# Minibinder design against a DUF86 domain-containing protein

The surface covered on this target, a DUF86 domain-containing protein, was formed mostly by helices, with a few loop residues, and mixed aliphatic and aromatic side chains with charged ones. The binder was a 65-residue minibinder with two helices joined by a loop. All structures and changes in binding were computed, and none was measured.

Target sequence: MSLNPDLIRARCAEIDLSLSRLEEIGRLSRETFLADRDTLDVACYRLLIAIEAALALCFHVSAKRLHQAPEEYAGCFSALEHAGLIPSDLSGRLQQMARFRNLLVHVYWTIDYGRVYDVLTTRLGDLRAFRAAMAGLIE

Starting binder: MSLDELKFLYRLFLKFAGHYYRQFREVVRSGDDDAEARFFRRRYRREYRRAMRIAAEIRRRIRAQ

Backbone model:
Amino acid sequence: MSLNPDLIRARCAEIDLSLSRLEEIGRLSRETFLADRDTLDVACYRLLIAIEAALALCFHVSAKRLHQAPEEYAGCFSALEHAGLIPSDLSGRLQQMARFRNLLVHVYWTIDYGRVYDVLTTRLGDLRAFRAAMAGLIE
Amino acid sequence: MSLDELKFLYRLFLKFAGHYYRQFREVVRSGDDDAEARFFRRRYRREYRRAMRIAAEIRRRIRAQ
């Protein structure tokens, strides 16, 4: 019942790949970003994949290191915070990002691409910090 | 919701279903078929069902044209 380094490395690589694409997109002006459907598709996909990889890391560490199996992802960042594995401010921001991910995929709601742009231009550092903390657990 | 938006959501949910299915297989292949495997299987089923509902709506609209 120990951490699986290969799974952690794979999830970290997924975050790195998605962040690289998202950082490129984030250099576009807001107007250019909102005007191009292909850019919006890539941004939504890569952002959701990066958030999901972070959530998968969180669940894996919660289950294997902390012996906690939350029914949903929402509790795993809090579990890591309470175990001292991530700071409380990072935990709070990642929980906000997980809630944003849930709003993005709701079938009956339009996607708020302005908020997608806000996240990819201001919040990618939180995913990078989390990825680094999780990679540190297998060193 | 427009037909273009439905097609976008269909592609997105299919991509997520595929992503969760691959993660499920990685967990099971590593010999870990407990809560983590159940989590990814549940997410796969959820996203696949969403995609199928959207596909049905797309087919309805195309036939109505």
């Amino acid at each position: 019942m120990s951490l699986n380094p290969d799974l952690i490395r794979a999830r970290c690589a997924e975050i790195d790949l998605s962040l690289s694409r998202l950082e490129e997109i984030g250099r576009l002006s807001r107007e250019t970003f909102l005007a191009d459907r292909d850019t919006l598709d890539v941004a939504c996909y890569r952002l959701l994949i990066a958030i999901e990889a972070a959530l998968a890391l969180c669940f894996h560490v919660s289950a294997k290191r902390l012996h906690q199996a939350p029914e949903e992802y929402a509790g795993c960042f809090s579990a890591l915070e309470h175990a001292g594995l991530i700071p409380s401010d990072l935990s709070g921001r990642l929980q906000q990002m997980a809630r944003f991910r849930n709003l993005l995929v709701h079938v009956y709601w339009t996607i708020d691409y302005g908020r997608v742009y806000d996240v990819l231009t201001t919040r990618l550092g939180d995913l990078r910090a989390f990825r680094a903390a999780m990679a540190g657990l297998i060193e | 919701m427009s037909l273009d938006e439905l097609k976008f959501l269909y592609r997105l949910f299919l991509k997520f279903a595929g992503h969760y299915y691959r993660q499920f297989r990685e967990v099971v292949r590593s010999g870990d078929d407990d809560a983590e495997a159940r989590f990814f299987r549940r997410r796969y089923r959820r996203e696949y069902r969403r995609a199928m509902r959207i596909a049905a709506e797309i087919r309805r609209r195309i036939r109505a044209q």

Each design made substitutions in the incumbent, the best binder up to that point, and was compared with it.

## The two binder helices

The first design, F13I+E36S, changed one residue in each helix. The starting binder had no reliable placement on the target, so neither old residue had known partners. After F13I+E36S, predicted affinity was about the same. The placement remained uncertain, and the starting binder stayed the incumbent.

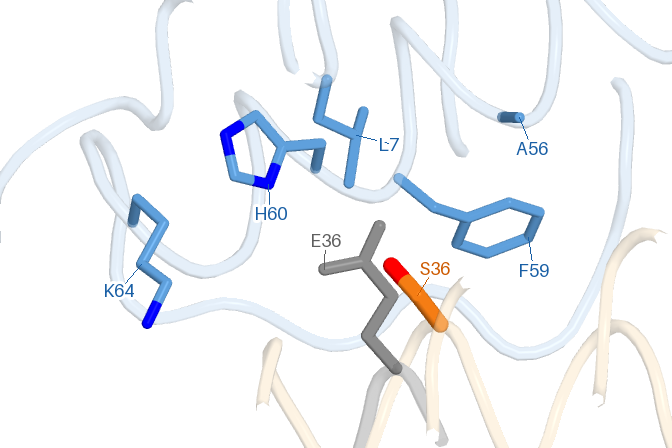
E36S near target Phe59, His60 and Lys64, with the old side chain gray, the new one orange and target residues blue. In every panel, a dashed line is a polar contact in that particular model; the text follows the consensus of the predictions, so the two can differ.

F8V+L9W traded bulk between neighbors in helix 1, also without assignable contacts. The predicted affinity roughly equaled the incumbent's. No dependable binding mode emerged, and the pair was dropped.

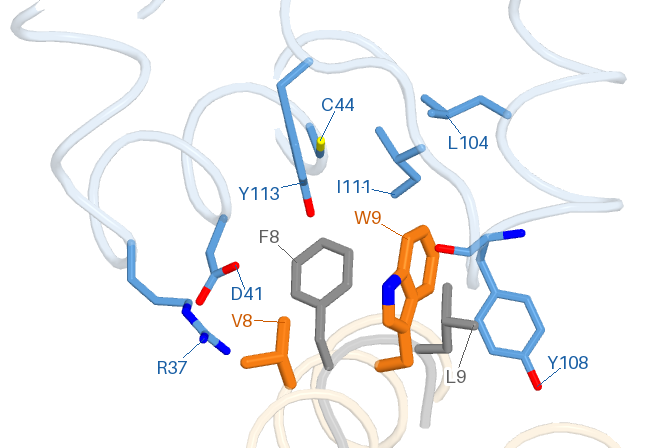
F8V+L9W with target Arg37, Asp41, Tyr108 and Tyr113.

R46L removed a positive charge from helix 2, where the arginine's partners were likewise unknown. It appeared neutral for predicted binding and was not kept. With the binder still unplaced, this said little about the position.

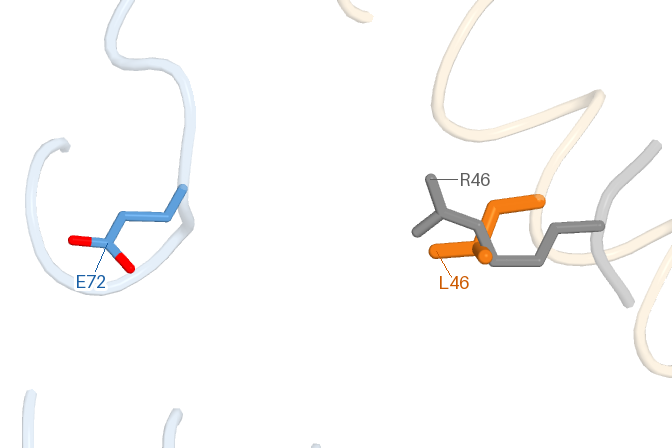
R46L with target Glu72.

## Helix 1 and its flanking segments

H19F replaced a helix 1 histidine that had no established contacts. The prediction was for enhanced binding, and this design became the incumbent. The binder now had a credible pose, with Phe19 against target Ile49, Glu52 and Ala53. A nonpolar ring probably suited the isoleucine, the alanine and the glutamate's methylene groups better than a polar imidazole did.

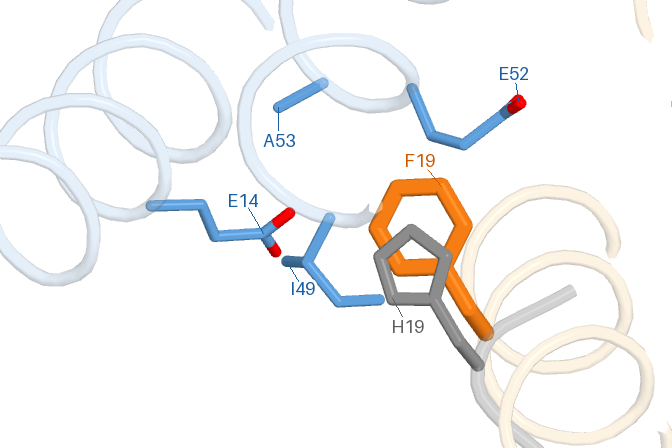
H19F with target Ile49, Glu52 and Ala53.

F13L replaced a helix 1 ring that rested on target Val105. The swap left an equally good predicted binder and was not retained. Leu13 made no consistent contact, but binder Arg11 gained a salt bridge to target Asp41, and binder Phe39 reached target Tyr73. These gains may have offset the loss.

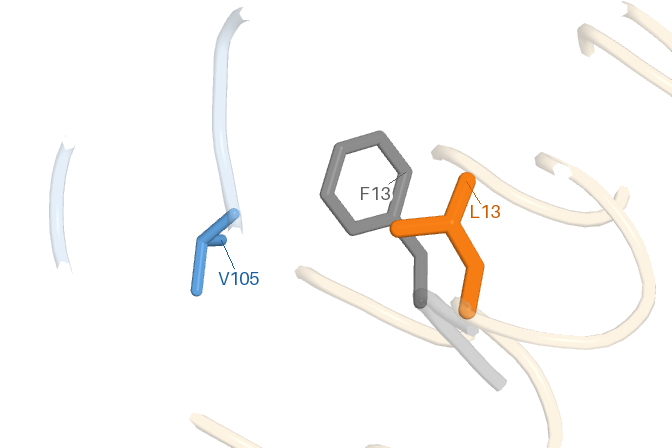
F13L with target Val105.

Y20W+D33A altered helix 1 and the loop. Binder Tyr20 had packed against target Glu52 and hydrogen-bonded to it and Tyr73, while binder Asp33 paired with target Lys64. With both applied, predicted binding stayed flat, and the incumbent stood. Trp20 kept the Glu52 contacts and traded the Tyr73 bond for packing on target Leu55 and Ala56, whereas Ala33 only grazed Lys64. Binder Glu47 came near the like-charged target Glu52, and binder Glu26 lost its salt bridge to target Arg11. Added packing may have balanced poorer electrostatics.

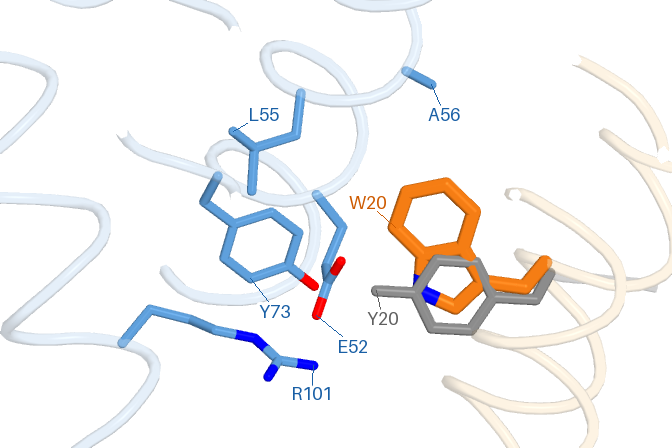
Y20W with target Glu52, Leu55, Ala56 and Tyr73.

M1E+F16Y changed the N-terminal methionine, which lay on target Trp109, and a helix 1 ring set against target Leu48, Ile49 and Val105. Afterward, predicted affinity was lower, and the design was rejected. The pose was no longer reliable. Both substitutions brought polar groups to nonpolar contacts, a plausible cost, but their effects could not be separated.

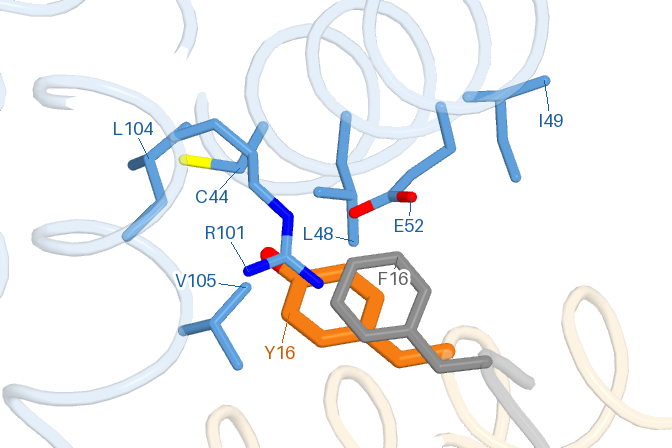
F16Y with target Leu48, Ile49, Leu104 and Val105.

## Helix 2, the loop and the N-terminal segment

R43I replaced a helix 2 arginine lying against target Tyr73. Its predicted affinity about matched the incumbent's, and it was not adopted. The shorter Ile43 made only glancing contact with Tyr73, while binder Tyr20 began packing there, perhaps compensating.

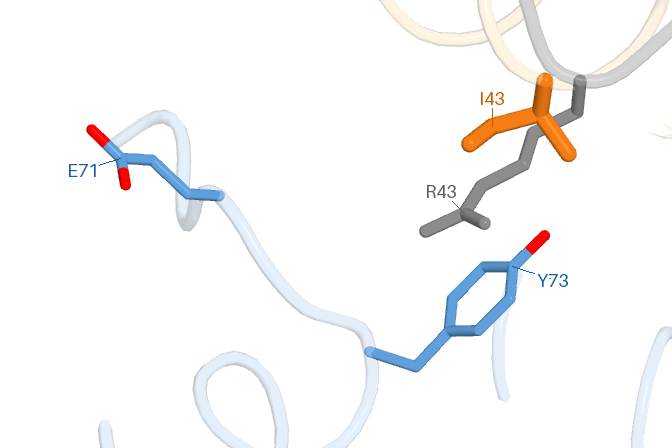
R43I with target Glu71 and Tyr73.

L12Y+E36K changed both helices. Binder Leu12 had touched target Tyr45 and Leu48, and binder Glu36 had packed against and hydrogen-bonded to target His60. The pair appeared to compromise predicted binding severely and was discarded. No trustworthy pose remained. Tyrosine may have crowded the leucine's site, or lysine may have been ill-suited to His60 and nearby target Lys64. The earlier E36S could not settle this, having been tried in a binder with no defined pose.

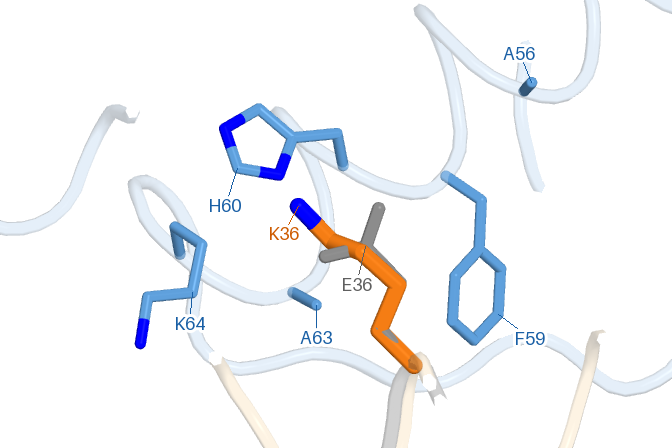
E36K, laid onto the earlier design's pose, with target Phe59, His60 and Lys64.

M1T+D32Q replaced the methionine on target Trp109 and a loop aspartate salt-bridged to target Lys64. The prediction was essentially no change in binding, so the incumbent remained. Thr1 only brushed target Tyr108, Trp109 and Thr110, and Gln32 scarcely reached target Met1 and Lys64. Neither original contact seemed essential.

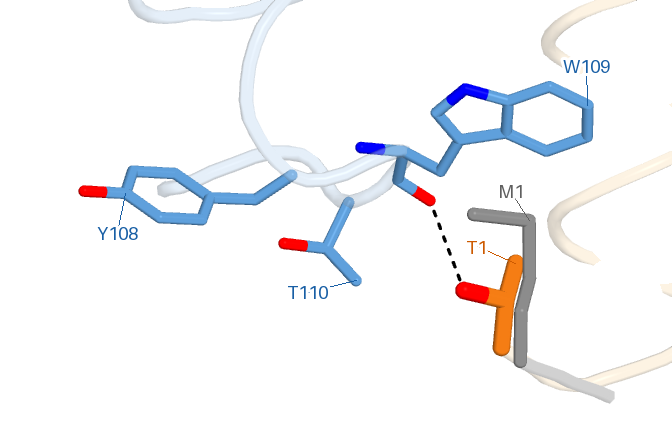
M1T with target Tyr108, Trp109 and Thr110.

R43Y+I54Q changed two helix 2 residues, the arginine against target Tyr73 and an isoleucine with no persistent target contact. Swapping them in gave a far stronger predicted binder, which became the incumbent. Tyr43 packed against target Glu52 and Tyr73 and hydrogen-bonded to Glu52 and Arg101. Gln54 lay against target His106 and Val107 and hydrogen-bonded to the Tyr108 backbone.

The pose also shifted, bringing binder Phe8 onto target Arg37, Leu40 and Tyr113. Binder Phe16, Phe19 and Gln23 lost contacts with target Ile49, Ala53 and Arg11, respectively. Both new side chains combined packing with hydrogen bonding, which the isoleucine tried earlier at position 43 could not do. That probably helped anchor helix 2, although neither substitution was tested alone.

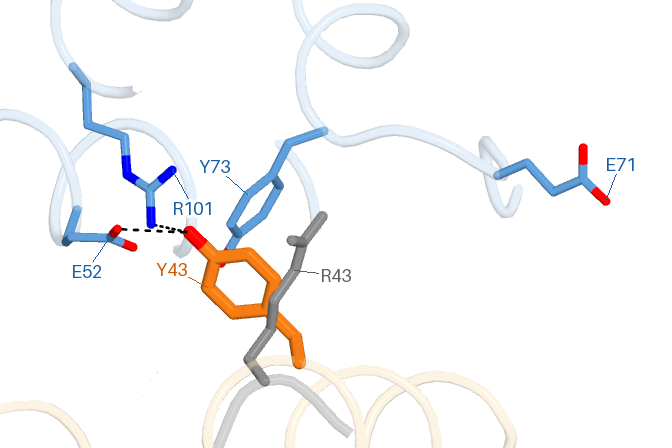
R43Y with target Glu52, Tyr73 and Arg101.

## Helix 2 along target Arg101 to Tyr108

E47R reversed the charge of a glutamate salt-bridged to target Arg101. With it applied, predicted binding held level, and it was not kept. Arg47 sat near the like-charged Arg101 but hydrogen-bonded to target Asn102. Binder Tyr20 lost its bond to Arg101, while binder Leu9 and Phe19 gained packing on target Tyr108 and Leu48, respectively, possibly making up the difference.

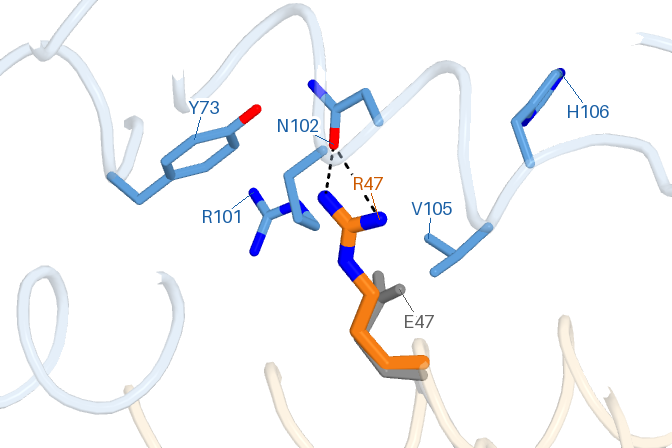
E47R with target Arg101, Asn102 and His106.

R61K replaced an arginine near the end of helix 2 that hydrogen-bonded to target Tyr108. After R61K, predicted affinity was about the same, and the incumbent stayed. Lys61 packed against the tyrosine instead, suggesting that this particular hydrogen bond was dispensable.

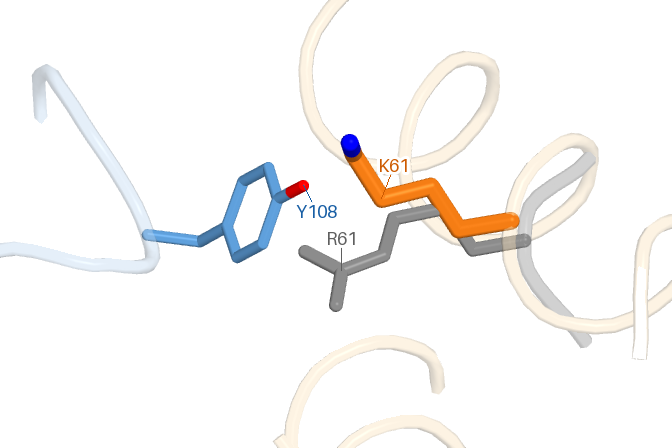
R61K with target Tyr108.

E47M put an uncharged side chain in place of the glutamate paired with target Arg101. Its predicted affinity was on a par with the incumbent's, and it was set aside. Met47 packed against target Val105, and binder Tyr20 again lost its Arg101 bond. Acidic, basic and nonpolar residues all fared alike here, so the salt bridge seemed replaceable.

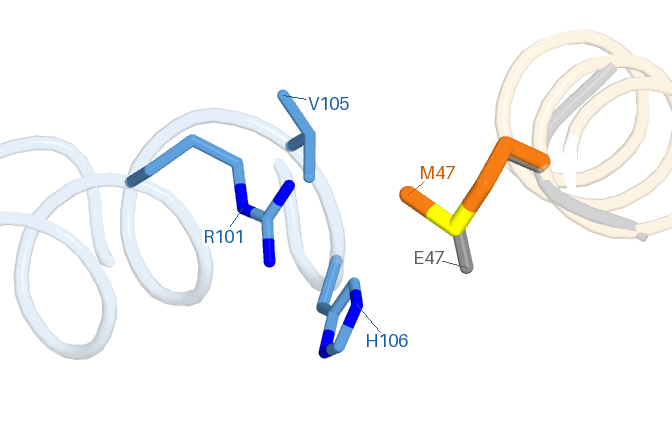
E47M with target Arg101, Val105 and His106.

## Helix 1 beside target Arg11, Arg37 and Tyr45

E26L replaced a glutamate that by then only skimmed target Arg11. It appeared neutral for predicted binding and was not carried forward. Leu26 had no lasting target contact, and binder Gln23 regained its hydrogen bond to Arg11. Position 26 was probably too peripheral to matter much.

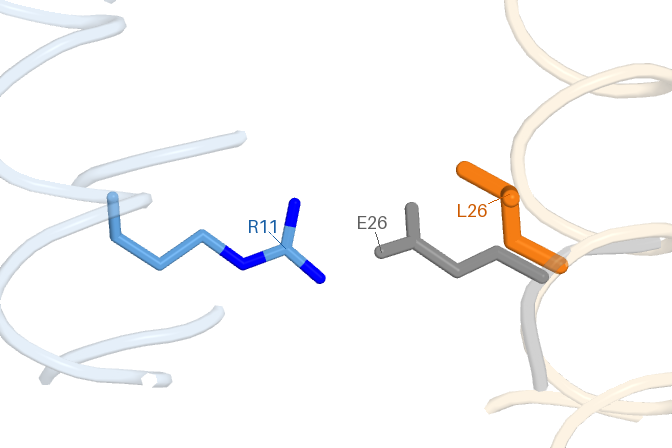
E26L with target Arg11.

D4N+F16S changed an aspartate in marginal contact with target Arg37 and a ring nestled among target Cys44, Tyr45, Leu48, Leu104 and Val105. The prediction was for reduced binding, and the incumbent was retained. Asn4 packed against Arg37, but Ser16 barely reached Tyr45 and Leu48. Binder Phe8, Phe13 and Lys15 lost packing on target Arg37, Ile111 and Asp41, respectively, while binder Leu12 gained target Tyr45 and binder Arg50 gained packing and a backbone bond at target Val105. Emptying the hydrophobic site was the likelier cause, though D4N could not be excluded.

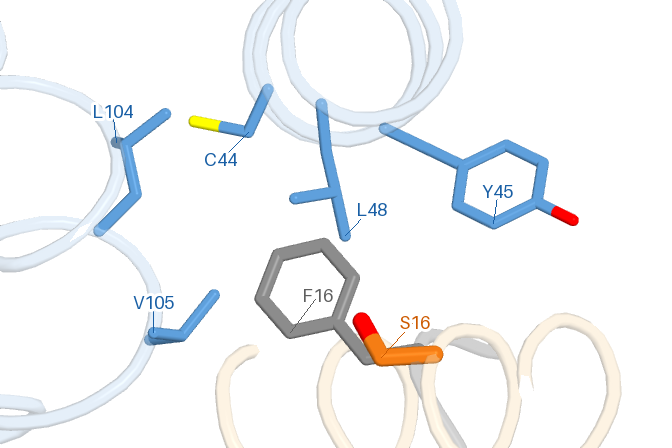
F16S with target Cys44, Tyr45, Leu48, Leu104 and Val105.

## The interface as a whole

The best design carried H19F+R43Y+I54Q. It was predicted to bind far better than the starting binder, through a confidently modelled interface.

Final binder: MSLDELKFLYRLFLKFAGFYYRQFREVVRSGDDDAEARFFRRYYRREYRRAMRQAAEIRRRIRAQ

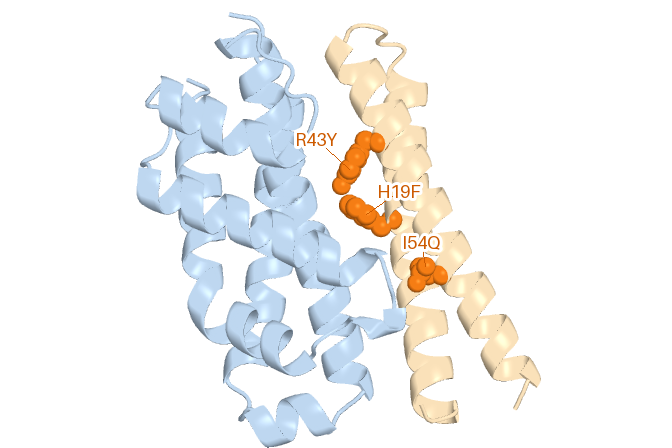
The whole final complex, with the target pale blue, the binder pale orange and side chains that differ from the start as orange spheres.

On helix 1, the predictions favored nonpolar rings. Binder Phe19, the only gain traced to a single substitution, finished against target Tyr45, Ile49 and Glu52. Binder Phe16 filled the site around target Leu48, Leu104 and Val105, supported along the helix by Phe8 and Leu12.

On helix 2, they favored side chains that both packed and hydrogen-bonded, with the credit shared between Tyr43, at target Glu52, Tyr73 and Arg101, and Gln54, at the target His106 to Tyr108 segment. Binder Glu36 complemented target His60 and Lys64. Nearby, binder Phe39 and Phe40 covered target Phe59 and Tyr73, though neither was varied.

The predictions argued against a hydroxyl-bearing or small residue at binder position 16, and against tyrosine at 12 together with lysine at 36, although each warning came from paired substitutions. Positions 13, 26, 47 and 61 tolerated the single substitutions tried without predicted benefit, and so offered the most latitude.